The target is a YdhG-like domain-containing protein.

Target sequence: MSKPAPNEQVTQHIAKMTPQVAQTMQAIREVILESSPEIDEHIKWNSPAFYYTGEMKAFDAKEYKRDLVVYNLRKNGSIMLVFPTGATINDTTGILEGNYTDGRRMITVTNITDLQNKKQALQTVIKQWLDLIEK

Starting nanobody, numbered sequentially rather than by an antibody scheme: QVKLQESGGGLVQPGESLTLSCAVSVRGLWINDMGWYRQAPGKQREMVASIDFLGEADYLDSVKGRFTVSRDNTKNTVKLQMNSLKPEDTAIYYCNAKVGVDTDLVDYWGQGTQVTVSS

This is the structural model for those sequences.
């Protein structure tokens, strides 16, 4: 049997969640993908992940420079959006959480109402990240 | 590439405590989950404690309240504080780390350290 397409794998992953978590994951997915035509999705590190598809300079794989954000499901049902290189973003919104020395930063989304409140800031951070891409 | 080094095992009496420690050497890759598994003679290996990079921990039911897992992301170490040890805790304890390699999370294992609680 052939392997499902990356977007089908993301859909299948979300479908395994409880209805409320699945609705929230799907809503976040739509917000991220609508932020730019140069963002696509796949499963990475066993989770839905989003990455830059456009032209960019060569980079060391350990720099994670194409990786925009990956989901991390918490025990309480919230979805933590993990930005592998989030420390590089000059976050004007203040929405990014954490101070990890490896450069990871996060945004926690508890439900769809919380997403609606955070949507503009999330899309601002995504655009700031995209503006850092070196071509 | 990825190396795990355990320490802290030994022989103790029931009710005593031990601290297991594991240092994870990894070059340029993230360490996601870290934790401890154990295997007693004639039994399957079982998860004892797991802790993700954000500090959220999970425990085997029989050790909850007695064992505490913690990690130091600066030193890439994971520790297991084992209090109120019982003879049934006797096992080889293995350090585990899940490391992001390419698109996968790959399990890496230490060599194991013996914990013996006298009966």
């Amino acid at each position: 049997m052939s392997k499902p397409a990356p977007n089908e794998q993301v859909t299948q992953h979300i479908a395994k969640m409880t209805p409320q978590v699945a609705q929230t994951m799907q809503a976040i997915r739509e917000v991220i993908l609508e932020s730019s035509p140069e963002i696509d999705e796949h499963i990475k590190w066993n989770s839905p992940a989003f990455y830059y598809t456009g032209e960019m300079k060569a980079f060391d794989a350990k720099e994670y420079k194409r990786d925009l954000v990956v989901y991390n499901l918490r025990k309480n049902g919230s979805i933590m959006l993990v930005f592998p290189t989030g420390a590089t973003i000059n976050d004007t919104t203040g929405i990014l959480e954490g101070n990890y020395t490896d450069g990871r930063r996060m945004i926690t989304v508890t439900n769809i109402t919380d997403l609606q409140n955070k949507k503009q800031a999330l899309q601002t951070v995504i655009k700031q990240w995209l503006d850092l891409i070196e071509k | 590439q990825v190396k795990l080094q355990e320490s802290g095992g030994g022989l103790v009496q029931p009710g005593e405590s031990l601290t297991l420690s594991c240092a994870v050497s990894v070059r340029g890759l993230w360490i996601n989950d870290m934790g401890w598994y154990r295997q007693a003679p004639g039994k399957q290996r079982e998860m004892v404690a797991s802790i993700d990079f954000l500090g959220e921990a999970d425990y085997l039911d029989s050790v909850k309240g007695r064992f505490t897992v913690s990690r130091d992301n600066t030193k890439n170490t994971v520790k297991l504080q084992m209090n109120s040890l019982k003879p049934e805790d006797t096992a080889i304890y293995y350090c585990n780390a899940k490391v992001g390699v390419d698109t996968d999370l790959v399990d890496y294992w230490g060599q194991g350290t013996q914990v013996t609680v006298s009966s």

All structures and outcomes here are computed predictions, not laboratory measurements.

True or false: changing the binder's isoleucine 31 to asparagine and aspartate 52 to tyrosine weakens predicted binding? Ile31, in CDR1, grazes target Arg104, while Asp52, in CDR2, forms a salt bridge with target Arg74.

Prediction: True, it becomes much weaker. No reliable pose emerges. Losing the acid beside Arg74 is a plausible cause, though neither change is tested alone.

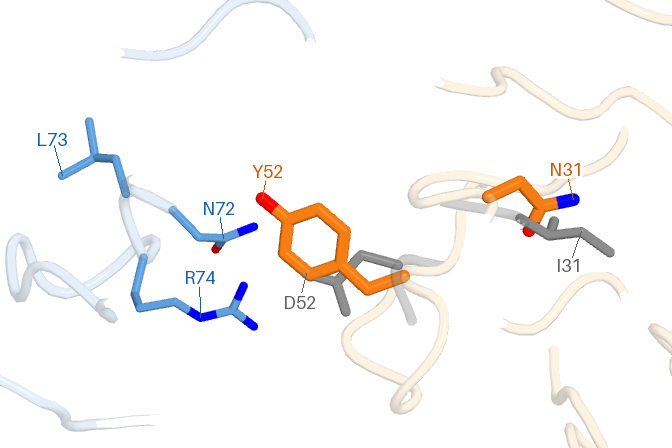
Isoleucine 31 to asparagine and aspartate 52 to tyrosine, overlaid on the earlier pose near target Arg74, with old side chains gray, new ones orange and target residues blue. The close-ups each come from a single predicted structure, whose polar contacts are dashed; only those that persist from model to model count as bonds in the text.

Could you say whether glycine 28 to lysine with glutamate 56 to glutamine favors predicted binding? In CDR1, Gly28 brushes target Lys62 and Tyr64. In CDR2, Glu56 lies against target Arg74 and Lys75, pairing with the arginine's charge.

Prediction: No, it is unfavorable. The binder's placement becomes uncertain. Both changes make it more positive, which may suit these basic neighbors poorly.

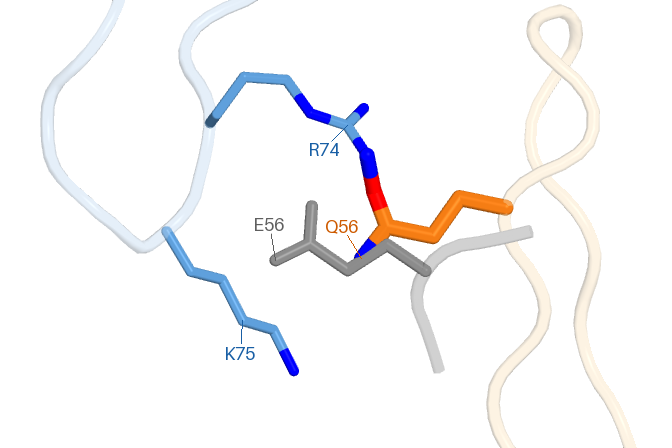
Glutamate 56 to glutamine, beside target Arg74 and Lys75.

What binding outcome is expected from tryptophan 30 to proline with glutamate 56 to aspartate? Trp30, in CDR1, rests against target Trp45, Tyr64 and Arg104, its backbone hydrogen-bonding to Tyr64. Binder Glu56 pairs with target Arg74.

Prediction: Likely severely impaired. There is no dependable pose to inspect, but proline lacks both an aromatic face and a backbone NH, and aspartate shortens the acid's reach.

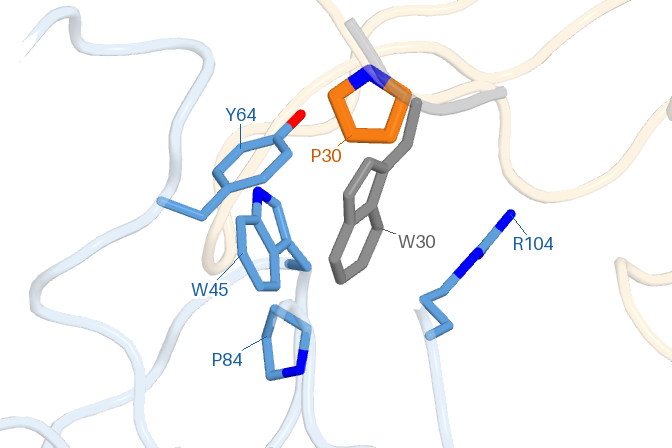
Tryptophan 30 to proline, overlaid on the earlier pose among target Trp45, Tyr64 and Arg104.

What do leucine 29 to proline and aspartate 104 to glutamate do to modelled affinity? The binder's Leu29 only skims target Tyr64, and its Asp104, in CDR3, skims target Trp45.

Prediction: They lower it, leaving the pose uncertain. Such faint contacts explain little, though proline might distort CDR1.

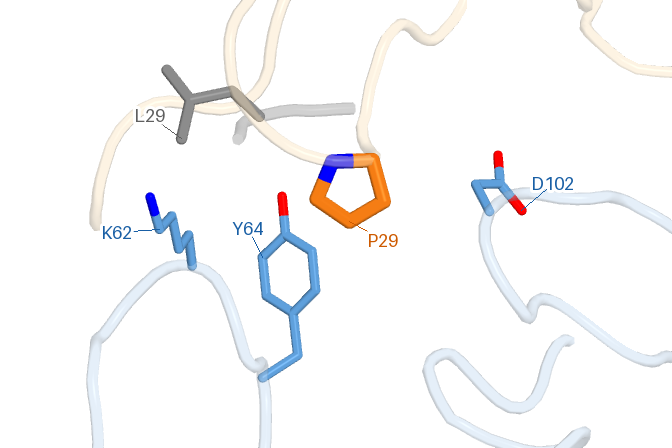
Leucine 29 to proline, overlaid on the earlier pose near target Lys62 and Tyr64.

Would you expect aspartate 102 to glutamate with threonine 103 to aspartate to weaken or strengthen the grip? Both CDR3 residues hydrogen-bond through their backbones to target Trp45, and Thr103 also touches target Lys44.

Prediction: They strengthen it, and this variant replaces the starting design as the current lead. The existing contacts persist, and binder Asp103 adds a salt bridge to Lys44. Complementary charge probably helps, although Glu102 may contribute.

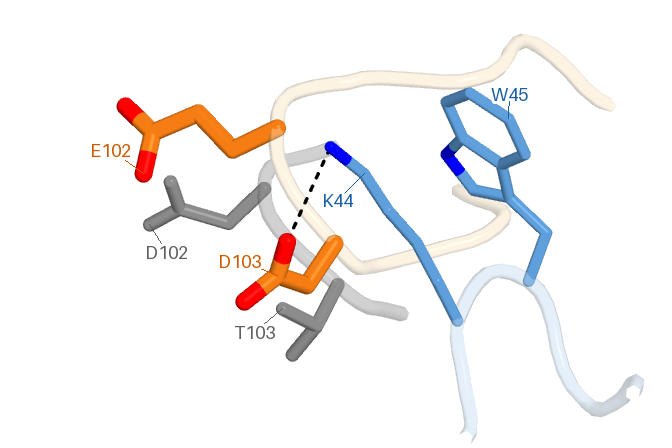
Aspartate 102 to glutamate and threonine 103 to aspartate, beside target Lys44 and Trp45.

True or false: phenylalanine 53 to tyrosine with leucine 54 to aspartate weakens predicted binding? In CDR2, Phe53 contacts target Val82, Tyr100 and Arg104, while Leu54 meets target Arg74, Met80 and Met106.

Prediction: True, by a wide margin. The binder finds no convincing placement. This largely greasy patch may resist burying a hydroxyl, a charge or both.

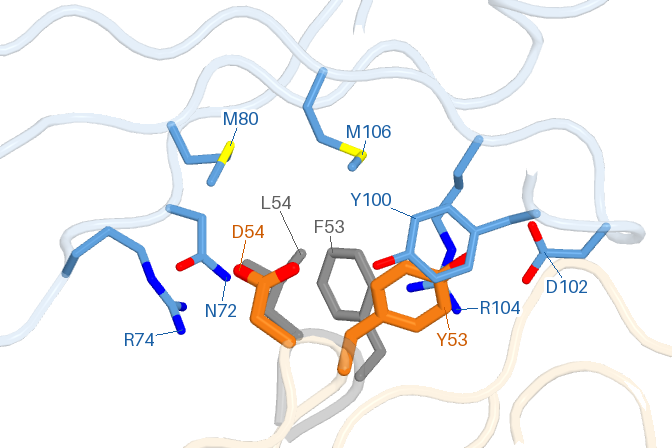
Phenylalanine 53 to tyrosine and leucine 54 to aspartate, overlaid on the earlier pose near target Arg74, Met80 and Tyr100.

Is leucine 29 to glycine with aspartate 103 to threonine favorable for modelled binding? In the current lead, Leu29 leans on target Lys62, and Asp103 pairs with target Lys44.

Prediction: No, unfavorable. Binder Gly29 merely grazes target Tyr64, while Thr103 keeps its backbone bond but loses the salt bridge. This fits a preference for an acid near Lys44, though the missing leucine and shifted contacts elsewhere could also matter.

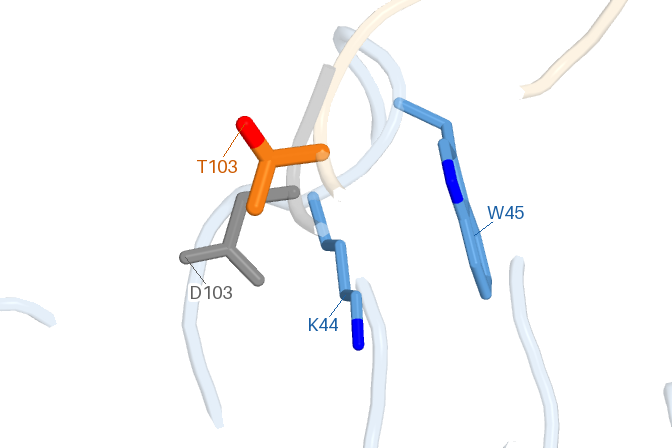
Aspartate 103 to threonine, beside target Lys44 and Trp45.

How is glycine 28 to proline expected to compare with the current lead? This binder glycine only brushes target Lys62 and Tyr64.

Prediction: Likely comparable, and the change is not kept. Pro28 makes no lasting target contact, and some contacts elsewhere are exchanged. The position seems peripheral enough to tolerate a rigid residue.

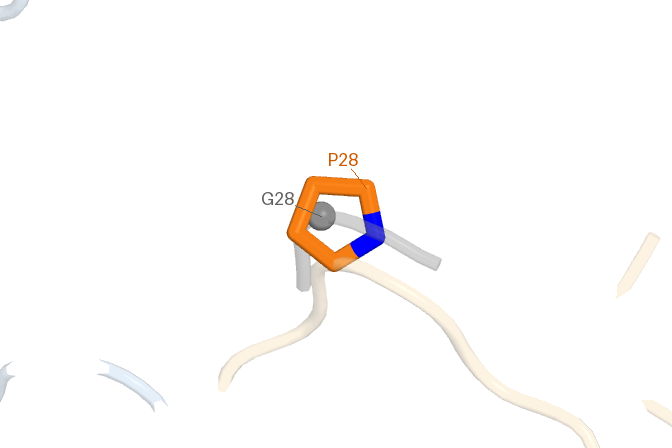
Glycine 28 to proline, with no target residue close enough to draw.

What does tryptophan 30 to phenylalanine do to computed affinity? Binder Trp30 now touches the target's Trp45, Tyr64, Asp102 and Arg104.

Prediction: It raises it, and Phe30 joins the current lead. The smaller ring keeps those neighbors and adds target Pro84, though the backbone bond to Tyr64 disappears. Binder Glu56 and Glu102 gain hydrogen bonds to target Lys75 and Lys44, respectively. Phenylalanine may settle more comfortably into this aromatic site.

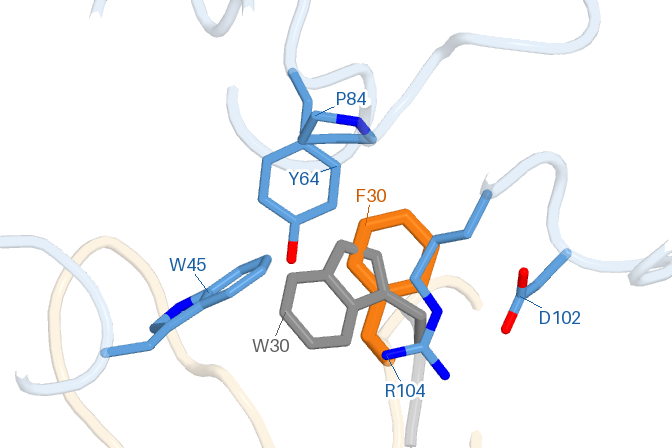
Tryptophan 30 to phenylalanine, among target Trp45, Tyr64, Pro84 and Arg104.

Does phenylalanine 53 to isoleucine weaken or strengthen the predicted grip? The binder's ring sits against target Val82, Tyr100 and Arg104.

Prediction: It weakens it greatly. Ile53 touches target Met80 and Val82 and makes a backbone hydrogen bond to Tyr100, but no longer packs against Tyr100 or Arg104. Hydrophobicity alone seems insufficient, perhaps because those flat side chains favor a ring.

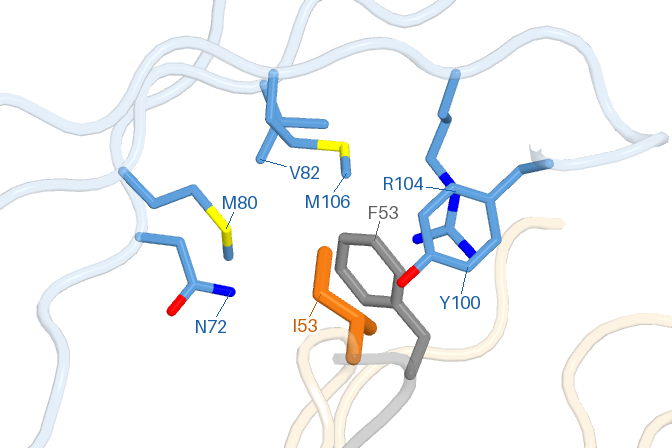
Phenylalanine 53 to isoleucine, among target Met80, Val82, Tyr100 and Arg104.

Quick question: do glutamate 102 to glycine and aspartate 103 to tyrosine improve predicted binding? Both binder residues engage target Lys44 and Trp45, with Asp103 supplying the salt bridge.

Prediction: No, it is far worse, with no trustworthy pose. Removing both acids probably sacrifices attraction to Lys44, and glycine may loosen the loop.

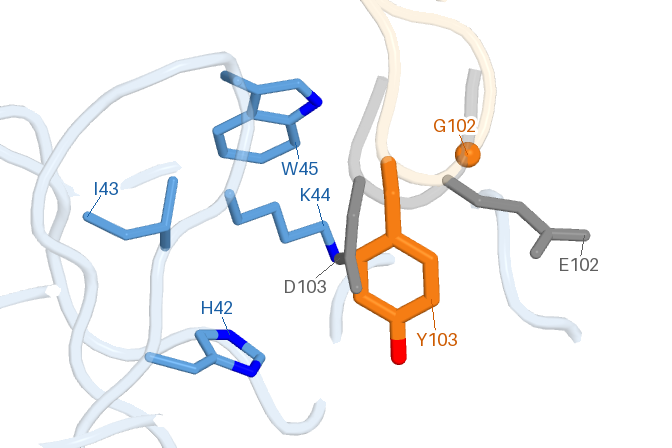
Glutamate 102 to glycine and aspartate 103 to tyrosine, near target Lys44 and Trp45.

True or false: glycine 28 to arginine with leucine 54 to proline weakens modelled binding? Binder Gly28 skims target Lys62 and Tyr64, while Leu54 contacts target Arg74, Met80, Tyr100 and Met106.

Prediction: False, it becomes stronger, and both changes enter the current lead. Arg28 forms a salt bridge with target Glu63, Pro54 retains target Arg74 and Met80, and Phe30 gains a backbone bond to target Tyr64. The charge pair or a stiffer CDR2 could help, but this round cannot separate them.

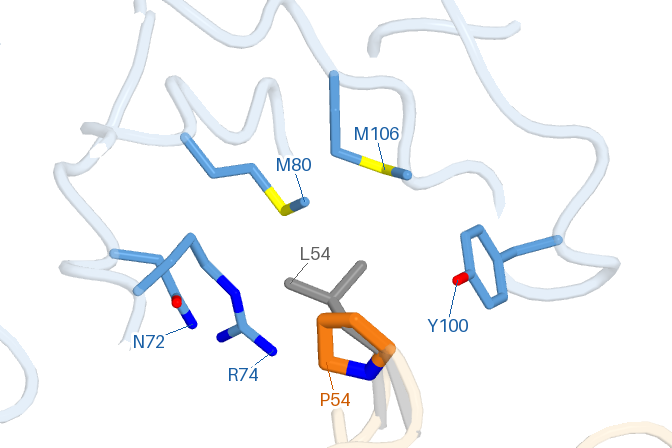
Leucine 54 to proline, near target Arg74, Met80, Tyr100 and Met106.

Could you say whether glycine 100 to glutamate favors predicted binding? This CDR3 glycine hydrogen-bonds through its backbone to target Tyr64.

Prediction: No, it is strongly unfavorable. The pose becomes unreliable. There may be no room for glutamate, or the loop may need a bend that glycine adopts easily.

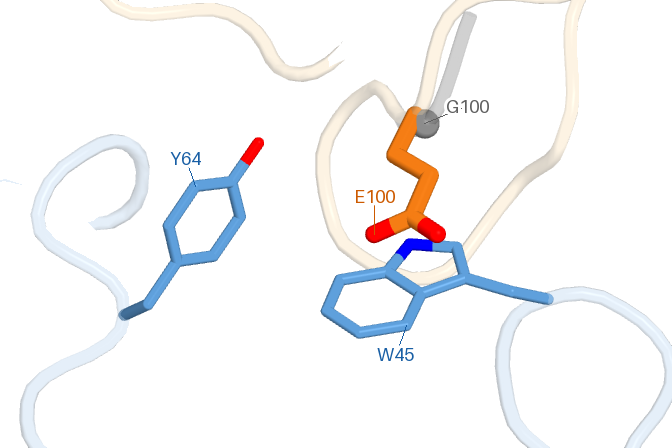
Glycine 100 to glutamate, overlaid on the earlier pose beside target Trp45 and Tyr64.

What outcome would you expect from arginine 28 to lysine with aspartate 103 to glutamate? These binder residues form salt bridges with target Glu63 and Lys44, respectively.

Prediction: Likely comparable, so the current lead stays. Lys28 only brushes target Lys62 and Tyr64, while Glu103 still touches Lys44 and bonds to target Trp45. Both salt bridges vanish, suggesting that exact pairing is dispensable when the charges are preserved.

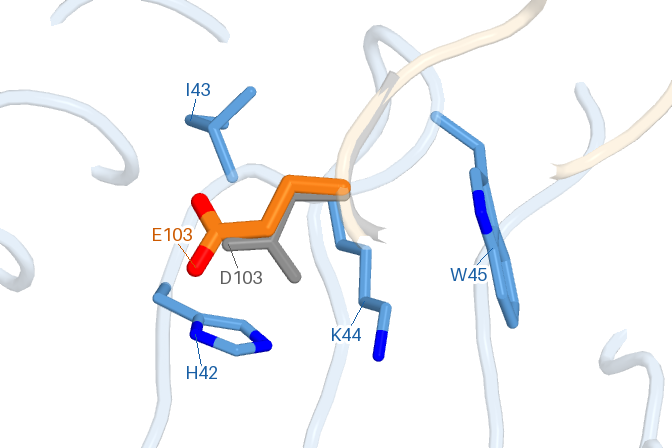
Aspartate 103 to glutamate, near target Lys44 and Trp45.

What do leucine 29 to isoleucine and phenylalanine 30 to tyrosine do to predicted affinity? Binder Leu29 touches target Lys62, and Phe30 nestles among target Trp45, Tyr64 and Arg104.

Prediction: Nothing meaningful, and neither is kept. Tyr30 retains the ring's neighbors, adds target Pro84 and Asp102, and hydrogen-bonds to Pro84's backbone. Ile29 leaves Lys62, and binder Arg28 loses its salt bridge, so gains and losses may cancel.

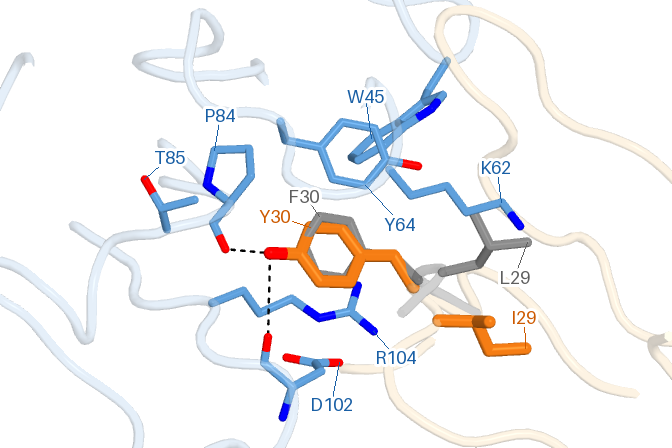
Leucine 29 to isoleucine and phenylalanine 30 to tyrosine, near target Trp45, Lys62, Tyr64 and Pro84.

Would phenylalanine 30 to tyrosine with proline 54 to serine weaken or strengthen the modelled grip? Binder Phe30 meets target Trp45, Tyr64 and Arg104, while Pro54 rests on target Arg74 and Met80.

Prediction: They weaken it sharply. Tyr30 loses Tyr64, Ser54 makes only glancing contacts, and binder Asp52 loses its bridge to Arg74. Since Tyr30 is tolerated in the previous round, the small polar serine is the likelier cause, though it is not tested alone.

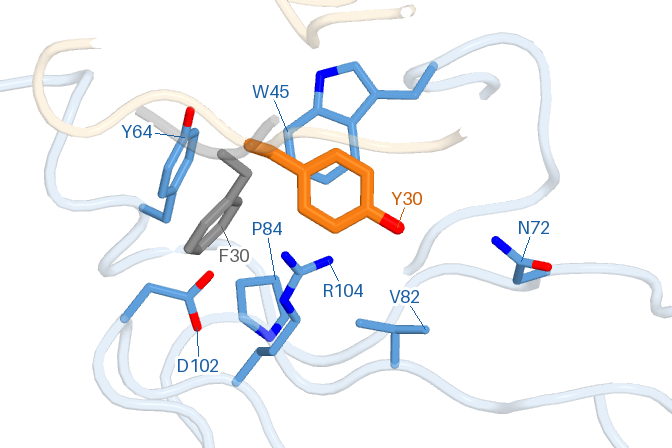
Phenylalanine 30 to tyrosine, among target Trp45, Tyr64 and Arg104.

Quick question: do glutamate 102 to aspartate and aspartate 103 to isoleucine improve computed binding? Both binder residues make backbone bonds to target Trp45, and Asp103 pairs with target Lys44.

Prediction: No, it is much worse, and no clear pose forms. The starting binder accommodates Asp102, so suspicion falls on placing a nonpolar isoleucine beside Lys44.

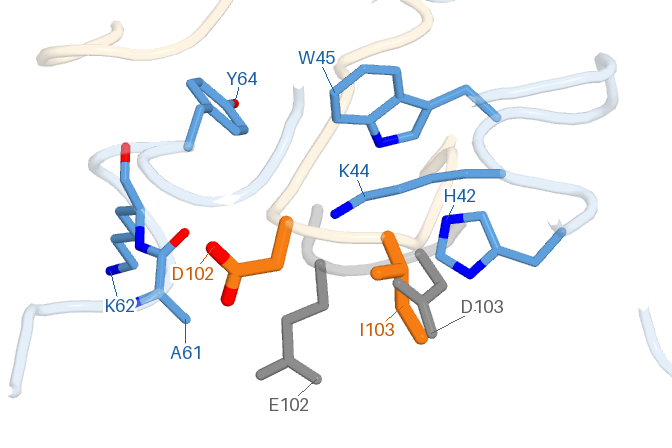
Glutamate 102 to aspartate and aspartate 103 to isoleucine, overlaid on the earlier pose near target Lys44 and Trp45.

True or false: proline 54 to arginine weakens predicted binding? The binder's proline lies against target Arg74 and Met80.

Prediction: True, it becomes far weaker. Arg54 still touches Met80 but brings a positive charge close to Arg74, and contacts with target Glu63, Tyr64 and Lys75 are lost elsewhere. Repulsion probably unsettles the interface.

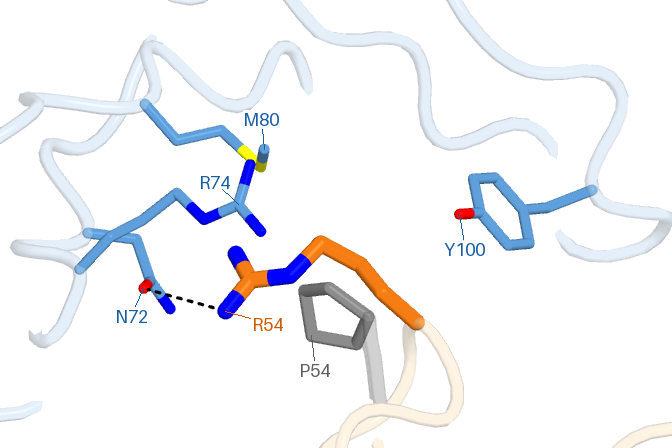
Proline 54 to arginine, beside target Arg74 and Met80.

The best design overall carries Arg28, Phe30, Pro54, Glu102 and Asp103. It is predicted to bind far better than the start, with a confidently modelled interface.

Final sequence: QVKLQESGGGLVQPGESLTLSCAVSVRRLFINDMGWYRQAPGKQREMVASIDFPGEADYLDSVKGRFTVSRDNTKNTVKLQMNSLKPEDTAIYYCNAKVGVEDDLVDYWGQGTQVTVSS

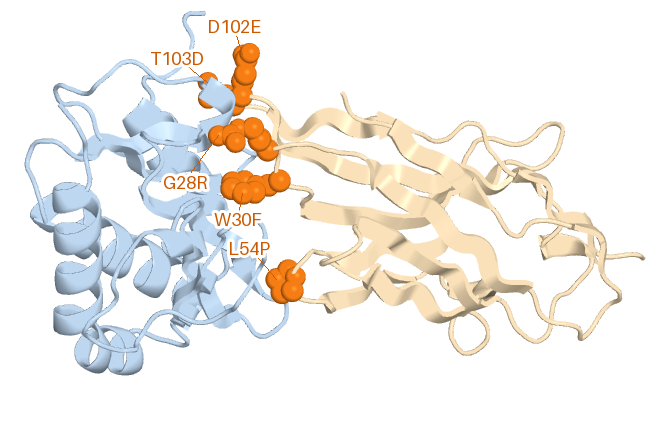
The final complex, with the target pale blue, the binder pale orange and side chains that differ from the start as orange spheres.

Against this target, the predictions favor two aromatic anchors on the binder. Phe30 sits among target Trp45, Tyr64 and Arg104, where it outperforms tryptophan. Phe53 covers target Val82, Tyr100, Arg104 and Met106, where isoleucine is a poor substitute. Beside it, position 54 suits a nonpolar proline or leucine against target Arg74 and Met80.

Around these anchors, they favor acids facing the target's bases: binder Asp52 and Glu56 at Arg74, Asp58 at Lys75, and aspartate or glutamate at position 103 beside Lys44. The CDR3 backbone also holds target Tyr64 and Trp45 through Gly100, Glu102 and Asp103. Binder position 28 is more forgiving.

The predictions argue against arginine at binder position 54 and glutamate at 100. With less certainty, because the changes come in pairs, they also discourage proline at 29 or 30, serine or aspartate at 54, and removing the acids at 52, 56 or 103.